Student: The target is a DUF6894 family protein from Mesorhizobium sp. ES1-1: MARYYFDYFDSEDVPIPDTDGADLPSFHAAKNEAVKALSGLAGDIRLNGRHRVLQFTIRDDGGRELCLVSLQLEVQPL

The starting antibody Fv, numbered sequentially along each chain, is: VH: QVQLQESGPGLVKPSQTLSLTCTVSAYLNLIVYLWNWIRQHPGKGLEWIGYIRGSENTNYNPSLKSRVTISRDTSKNQFSLKLSSVTAADTAVYYCARFGLRYPFDSWGQGTTLTVSS VL: DIQMTQSPSSLSASVGDRVTITCRASQNIGSYLAWYQQKPGKVPKPLIYSASRLQSGVPSRFSGSGSGTDFTLTISSLQPEDVATYFCHQAYSSPWTFGAGTKLELK

Computed backbone of the complex, before any changes:
């Protein structure tokens, strides 16, 4: 078990830091949780332009940024 | 849209433990959502009690921390509040609510009234 | 703990009036402020998040402004259905705290 922090970024909103964190069995589990959360959020996306990014930065208990998990939506006019 | 519904006794005697349950229409295991208890005293504002996260991490209002336990039962899609040693000051409407990413407290239950009466 | 001071505590206004409600945080909370509307006997309903962003389905006469410590909810032209109590809420740090509310009534 280790504590991981999931800082949220939405390209159309202010960043939301995770101040409390979540206890998870591994970094692999933390990545899977971020993917699961982004997949769930994707169903509620409304696009105010051609581009939207939803993202988590995963941090460890020492404050080290371990990875970014991103979901990008783009609508291109033809 | 997630739906939340509180259930509990309505009336509790002083010094007893209040036990409330919130039933949720979706699974509680997404760690990005916080599952909260909030109360509103008669004619007054809202007070945050605490939350439980999908990872089972809890965070409690320091003013209540010594008396509060929030737990979850994923098999029933429920999370629960226990508040020990209640007094008349704990009389309030109790809400369960989800703290969302875009909209803080984006889904609320209907509320359940607790009266503490001798 | 971050204290949220809301003013006025109550307010009477006429239909069509511009209404302004303020909220002051005891420390800088960036833009992590939300506004809620609560009608008698009803659950709180979100209006504004991130200080200035309108919740879906909220009429455009509602707006929010401010950052840091000073925040304002504005109703540009009061309607009868806007009679309610309004709360601000900081979403910056735990414990999350609410303003005491502003009760809005019709004259």
């Amino acid at each position: 078990m280790a504590r991981y922090y999931f800082d949220y970024f939405d390209s159309e909103d202010v960043p939301i830091p995770d101040t409390d964190g979540a206890d998870l069995p591994s970094f692999h589990a933390a990545k899977n949780e971020a993917v699961k959360a982004l997949s769930g959020l994707a169903g509620d996306i409304r696009l105010n332009g051609r581009h939207r990014v939803l993202q988590f930065t995963i941090r460890d208990d020492g404050g080290r940024e371990l990875c970014l998990v991103s979901l990008q939506l783009e609508v291109q006019p033809l | 849209q997630v739906q939340l519904q509180e259930s509990g006794p309505g009336l509790v005697k002083p010094s007893q433990t209040l036990s409330l349950t919130c039933t949720v229409s979706a699974y509680l295991n997404l760690i990005v959502y916080l599952w909260n208890w909030i109360r509103q005293h008669p004619g007054k504002g809202l007070e945050w009690i605490g939350y439980i996260r999908g990872s089972e991490n809890t965070n409690y209002n320091p003013s209540l921390k010594s008396r509060v336990t929030i737990s979850r039962d994923t098999s029933k899609n429920q999370f629960s509040l226990k508040l020990s040693s209640v007094t008349a000051a704990d009389t309030a409407v109790y809400y369960c609510a989800r703290f969302g990413l875009r909209y803080p407290f984006d889904s609320w239950g209907q509320g359940t009234t607790l009266t503490v009466s001798s | 703990d971050i204290q949220m001071t809301q003013s006025p505590s109550s307010l009477s206004a006429s239909v069509g009036d511009r209404v302004t409600i303020t909220c002051r945080a005891s420390q800088n909370i960036g833009s992590y402020l939300a506004w809620y509307q609560q009608k008698p006997g009803k659950v709180p309903k979100p209006l504004i998040y991130s200080a200035s962003r309108l919740q879906s389905g909220v009429p455009s006469r509602f707006s929010g402004s401010g950052s840091g410590t000073d925040f304002t909810l504005t109703i540009s032209s009061l309607q009868p259905e806007d009679v309610a109590t309004y709360f601000c809420h900081q979403a910056y740090s735990s414990p999350w705290t609410f303003g005491a509310g502003t009760k809005l009534e019709l004259k």

Tutor: Every structure and binding outcome we discuss is computed, not measured.

Student: Is the effect of VH Asn57→Ser on affinity positive, negative, or null?

Tutor: Negative, in the prediction. This CDR-H2 asparagine rests against target Ala22 and hydrogen-bonds to target Asp23, including its backbone. Serine may be too short to do that, though its placement is uncertain. The starting design remains the parent.

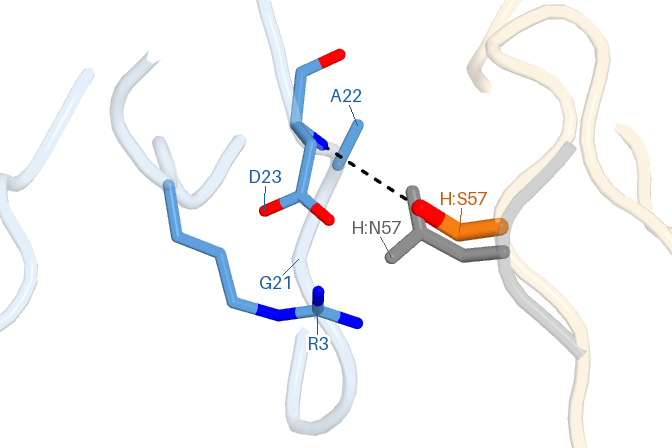
VH Asn57→Ser near target Gly21, Ala22 and Asp23, with the old side chain gray, the new one orange and target residues blue. Only one of the repeated predictions is pictured each time, with dashes for its possible hydrogen bonds; the text counts only contacts that most of the models share.

Student: How does VL Ser94→Thr compare with the parent?

Tutor: It is predicted to outperform it by far, and becomes the new parent. The CDR-L3 serine has no stable target contact, and threonine only grazes target Asp20. Elsewhere, VH Asn59 gains a hydrogen bond to that aspartate while VH Tyr51 loses its packing there. These small shifts don't explain so large a gain.

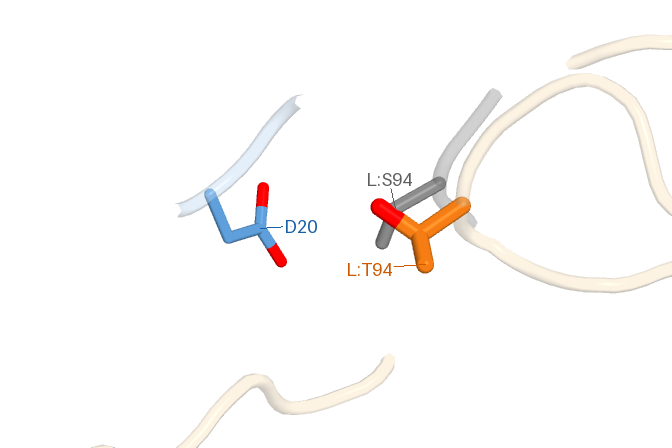
VL Ser94→Thr beside target Asp20.

Student: True or false: with VH Leu34→Arg, the candidate no longer binds as well as the parent.

Tutor: False; predicted binding improves, so we keep it. Leucine at this CDR-H1 position makes no lasting contact, whereas arginine forms salt bridges with target Asp18 and Asp20. A long, positive side chain likely suits this acidic loop.

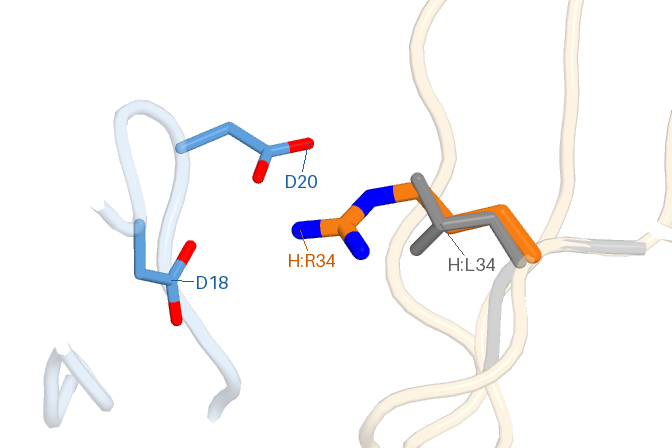
VH Leu34→Arg with target Asp18 and Asp20.

Student: If VH Tyr51→Leu were made, would binding suffer?

Tutor: No, it is expected to hold about steady. The CDR-H2 tyrosine packs against and hydrogen-bonds to target Asp20, which leucine hardly reaches. VH Arg34 also loses its bridge to target Asp18, so these contacts seem dispensable here. The parent stays.

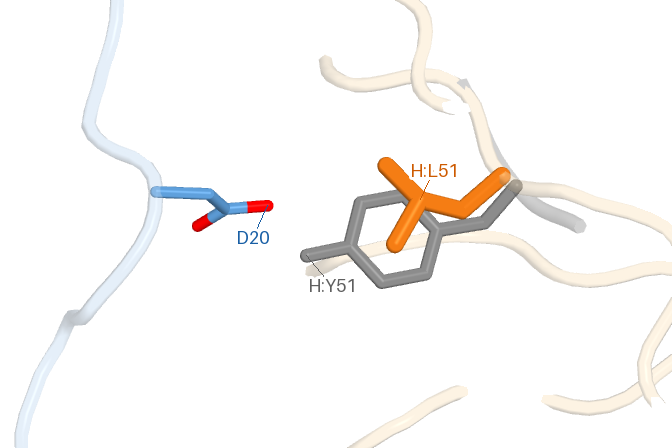
VH Tyr51→Leu beside target Asp20.

Student: I need a binder at least as good as the parent. Does VH Pro104→Ile clear that bar?

Tutor: Yes, it surpasses it in the model and is carried forward. Neither residue at this CDR-H3 position touches the target consistently. However, neighboring VH Tyr103 now lies against target Ile16 and hydrogen-bonds to target Asp18, while a few contacts elsewhere disappear. Removing proline's backbone constraint may let the loop settle differently.

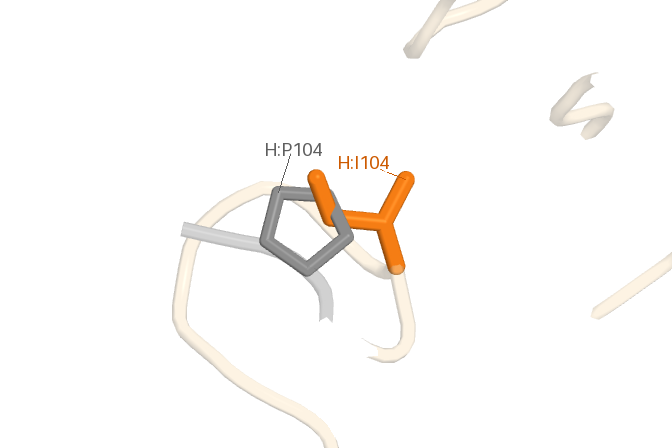
VH Pro104→Ile, with no target residue close enough to draw.

Student: Is the effect of VH Arg53→Ser positive, negative, or null?

Tutor: Roughly null for predicted affinity, so the parent stays. This CDR-H2 arginine bridges to target Asp18 and Asp20 and hydrogen-bonds to the backbone of target Gly21. Serine keeps none of that. VH Arg34 picks up the backbone bond, which may compensate, although it loses its own bridge to target Asp18.

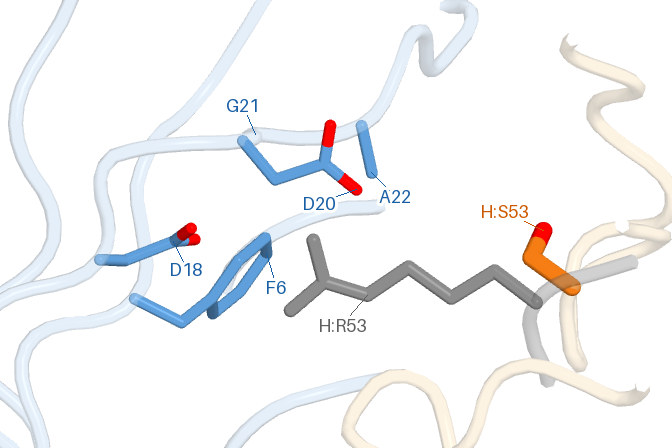
VH Arg53→Ser near target Asp18, Asp20 and Gly21.

Student: Evaluate VH Leu101→Phe against the parent.

Tutor: It probably underperforms, by the computation, and is dropped. Both side chains at this CDR-H3 position lie against target Tyr8, on a strand, and Leu41, on a helix. The rigid ring may fit less comfortably, but the contacts don't settle the cause.

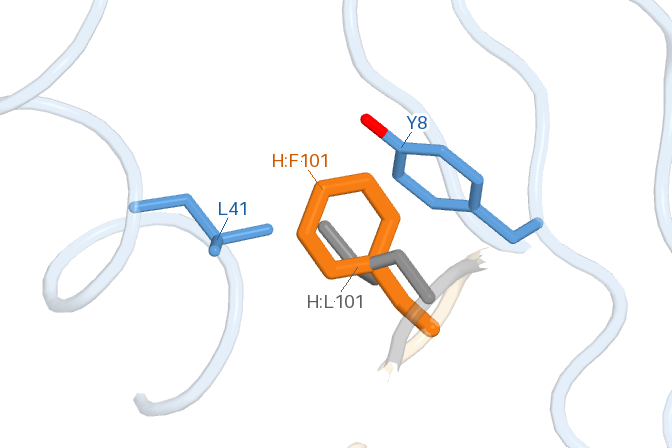
VH Leu101→Phe with target Tyr8 and Leu41.

Student: True or false: VL Tyr49→Asp leaves the candidate binding less well than the parent.

Tutor: True, modelled binding is weaker, so tyrosine stays. This framework residue both packs against and hydrogen-bonds to target Asp13. Aspartate loses those contacts, and its negative charge may be unwelcome near another carboxylate.

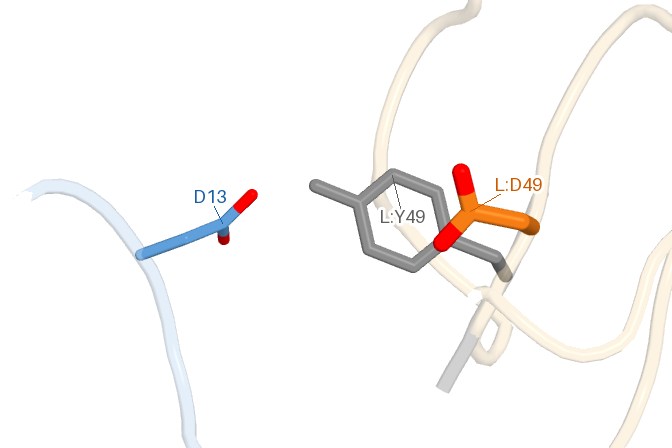
VL Tyr49→Asp beside target Asp13.

Student: Would binding suffer with VL Tyr49→Arg?

Tutor: Yes, it is predicted to suffer greatly, and we again keep tyrosine. Arginine does form a salt bridge with target Asp13, but the ring's packing is gone, and VH Tyr103 loses hydrogen bonds to target Asp18 and Thr19. Since both charges fare worse, the ring's fit probably matters more than charge pairing.

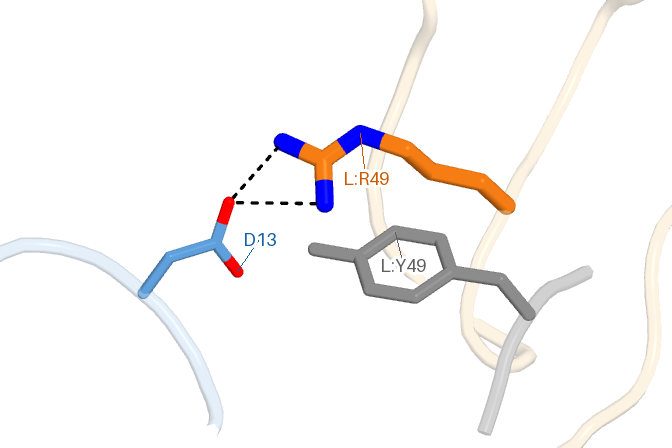
VL Tyr49→Arg beside target Asp13.

Student: Is a candidate with VH Ile31→Lys at least as good as the parent?

Tutor: No, it falls far short in the prediction and is set aside. The CDR-H1 isoleucine nestles against target Phe6, Ala22 and Glu33. Lysine cannot be placed reliably, so its contacts are unknown. A charge plausibly suits this largely nonpolar patch poorly, despite the glutamate.

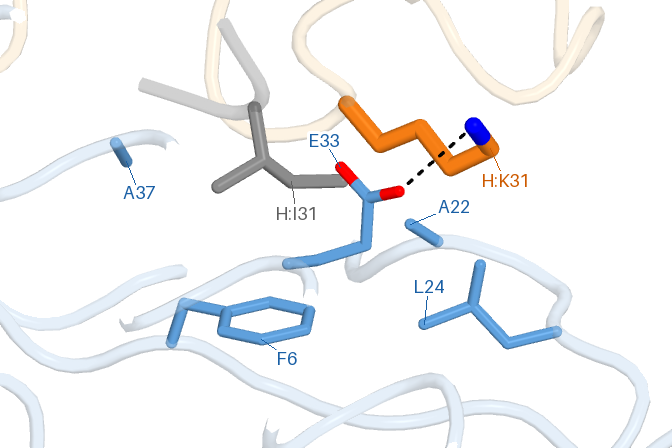
VH Ile31→Lys among target Phe6, Ala22, Leu24, Glu33 and Ala37.

Student: Does VH Arg53→His have a positive, negative, or null effect?

Tutor: About null for computed affinity, leaving the parent unchanged. Histidine gives up the bridges to target Asp18 and Asp20 and merely brushes target Ala22. Together with the serine candidate, this suggests that the arginine adds little overall, however well connected it looks.

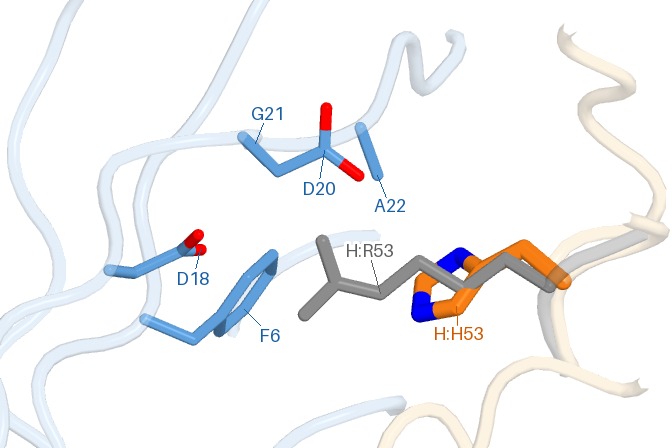
VH Arg53→His near target Asp18, Asp20, Gly21 and Ala22.

Student: How does VH Arg34→Phe fare against the parent?

Tutor: It is expected to underperform by a wide margin, so arginine stays. Phenylalanine leans on target Asp20 but cannot form salt bridges with it or with target Asp18. VH Tyr103 also loses its hydrogen bond to the latter. A nonpolar ring seems a poor partner for these carboxylates.

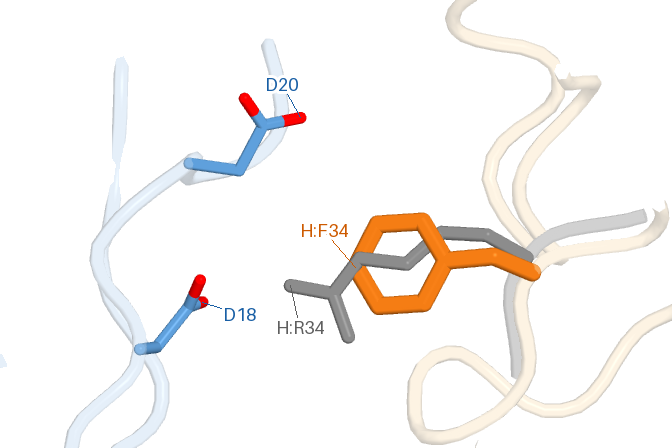
VH Arg34→Phe with target Asp18 and Asp20.

Student: True or false: with VH Tyr103→Leu, binding is no longer as good as the parent's.

Tutor: True, it binds less well in the model, and we keep the parent. Leucine preserves packing against target Ile16 but loses the hydrogen bond to target Asp18, along with the packing and backbone bond at target Thr19. Tyrosine probably serves this loop by offering both a ring and a hydroxyl.

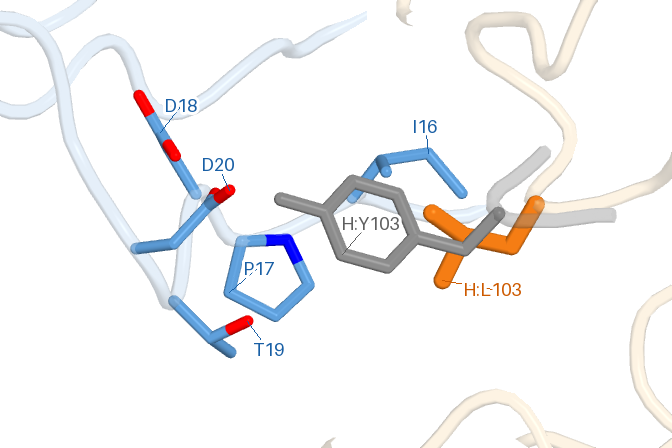
VH Tyr103→Leu along target Ile16, Pro17, Asp18, Thr19 and Asp20.

Student: If VH Leu101→Arg were made, would binding suffer?

Tutor: No, predicted binding actually improves, and this becomes the parent. Arginine retains leucine's packing against target Tyr8 and Leu41 and adds a hydrogen bond to that tyrosine. VH Tyr33 also comes to rest on target Leu41. Unlike phenylalanine, arginine has a flexible stem and a polar tip, which may explain the difference.

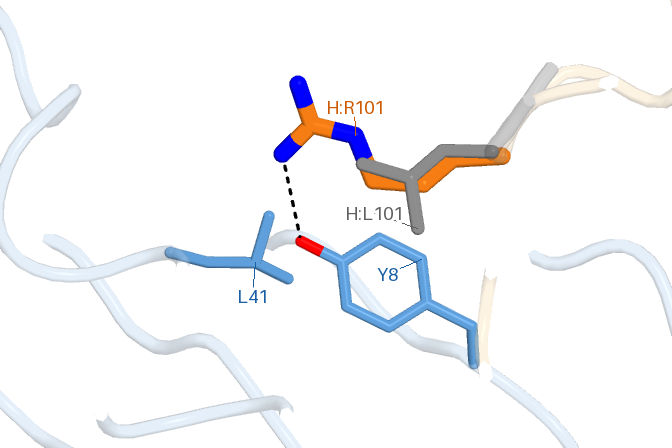
VH Leu101→Arg with target Tyr8 and Leu41.

Student: Does the mutation VH Arg34→Tyr meet the bar this parent sets?

Tutor: No, it is predicted to fall short and is not kept. Tyrosine hydrogen-bonds to target Asp18 in place of arginine's salt bridges, and VH Arg53 and VH Tyr103 lose their bonds to target Asp20. With leucine and phenylalanine also trailing arginine, positive charge looks valuable here.

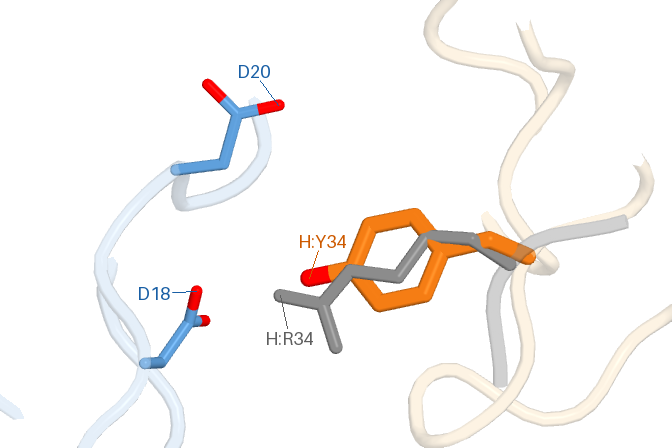
VH Arg34→Tyr with target Asp18 and Asp20.

Student: Which design is best overall?

Tutor: The one combining VL Ser94→Thr with VH Leu34→Arg, VH Pro104→Ile and VH Leu101→Arg. It is predicted to bind far better than the start, with a confidently modelled interface: VH: QVQLQESGPGLVKPSQTLSLTCTVSAYLNLIVYRWNWIRQHPGKGLEWIGYIRGSENTNYNPSLKSRVTISRDTSKNQFSLKLSSVTAADTAVYYCARFGRRYIFDSWGQGTTLTVSS VL: DIQMTQSPSSLSASVGDRVTITCRASQNIGSYLAWYQQKPGKVPKPLIYSASRLQSGVPSRFSGSGSGTDFTLTISSLQPEDVATYFCHQAYSTPWTFGAGTKLELK

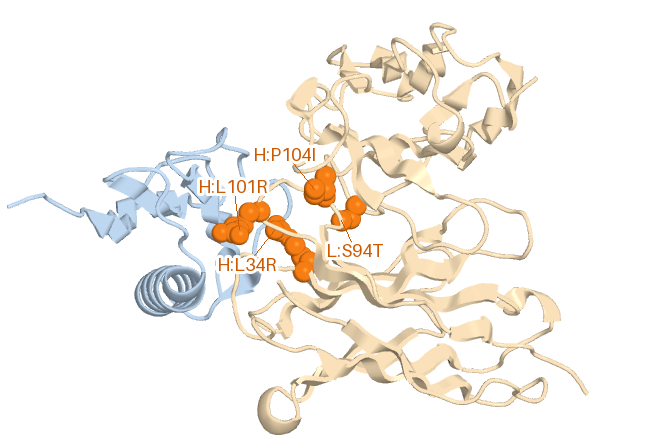
The final complex, with the target pale blue, the binder pale orange and side chains that differ from the start as orange spheres.

Student: What does this target want from a binder?

Tutor: At the target's acidic loop around Asp18 and Asp20, the predictions favor arginine at VH 34 and a hydrogen-bonding tyrosine at VH 103. They also favor nonpolar isoleucine at VH 31 against target Phe6, asparagine at VH 57 by target Asp23, and tyrosine at VL 49 against target Asp13. VH 101 does best with arginine, which both packs and hydrogen-bonds at target Tyr8. VL Thr94 and VH Ile104 seem to help indirectly, while VH 51 and VH 53 tolerate the replacements tried.

The predictions argue against lysine at VH 31, either charge at VL 49, aromatic rings at VH 34, phenylalanine at VH 101, and shorter side chains at VH 57 or VH 103.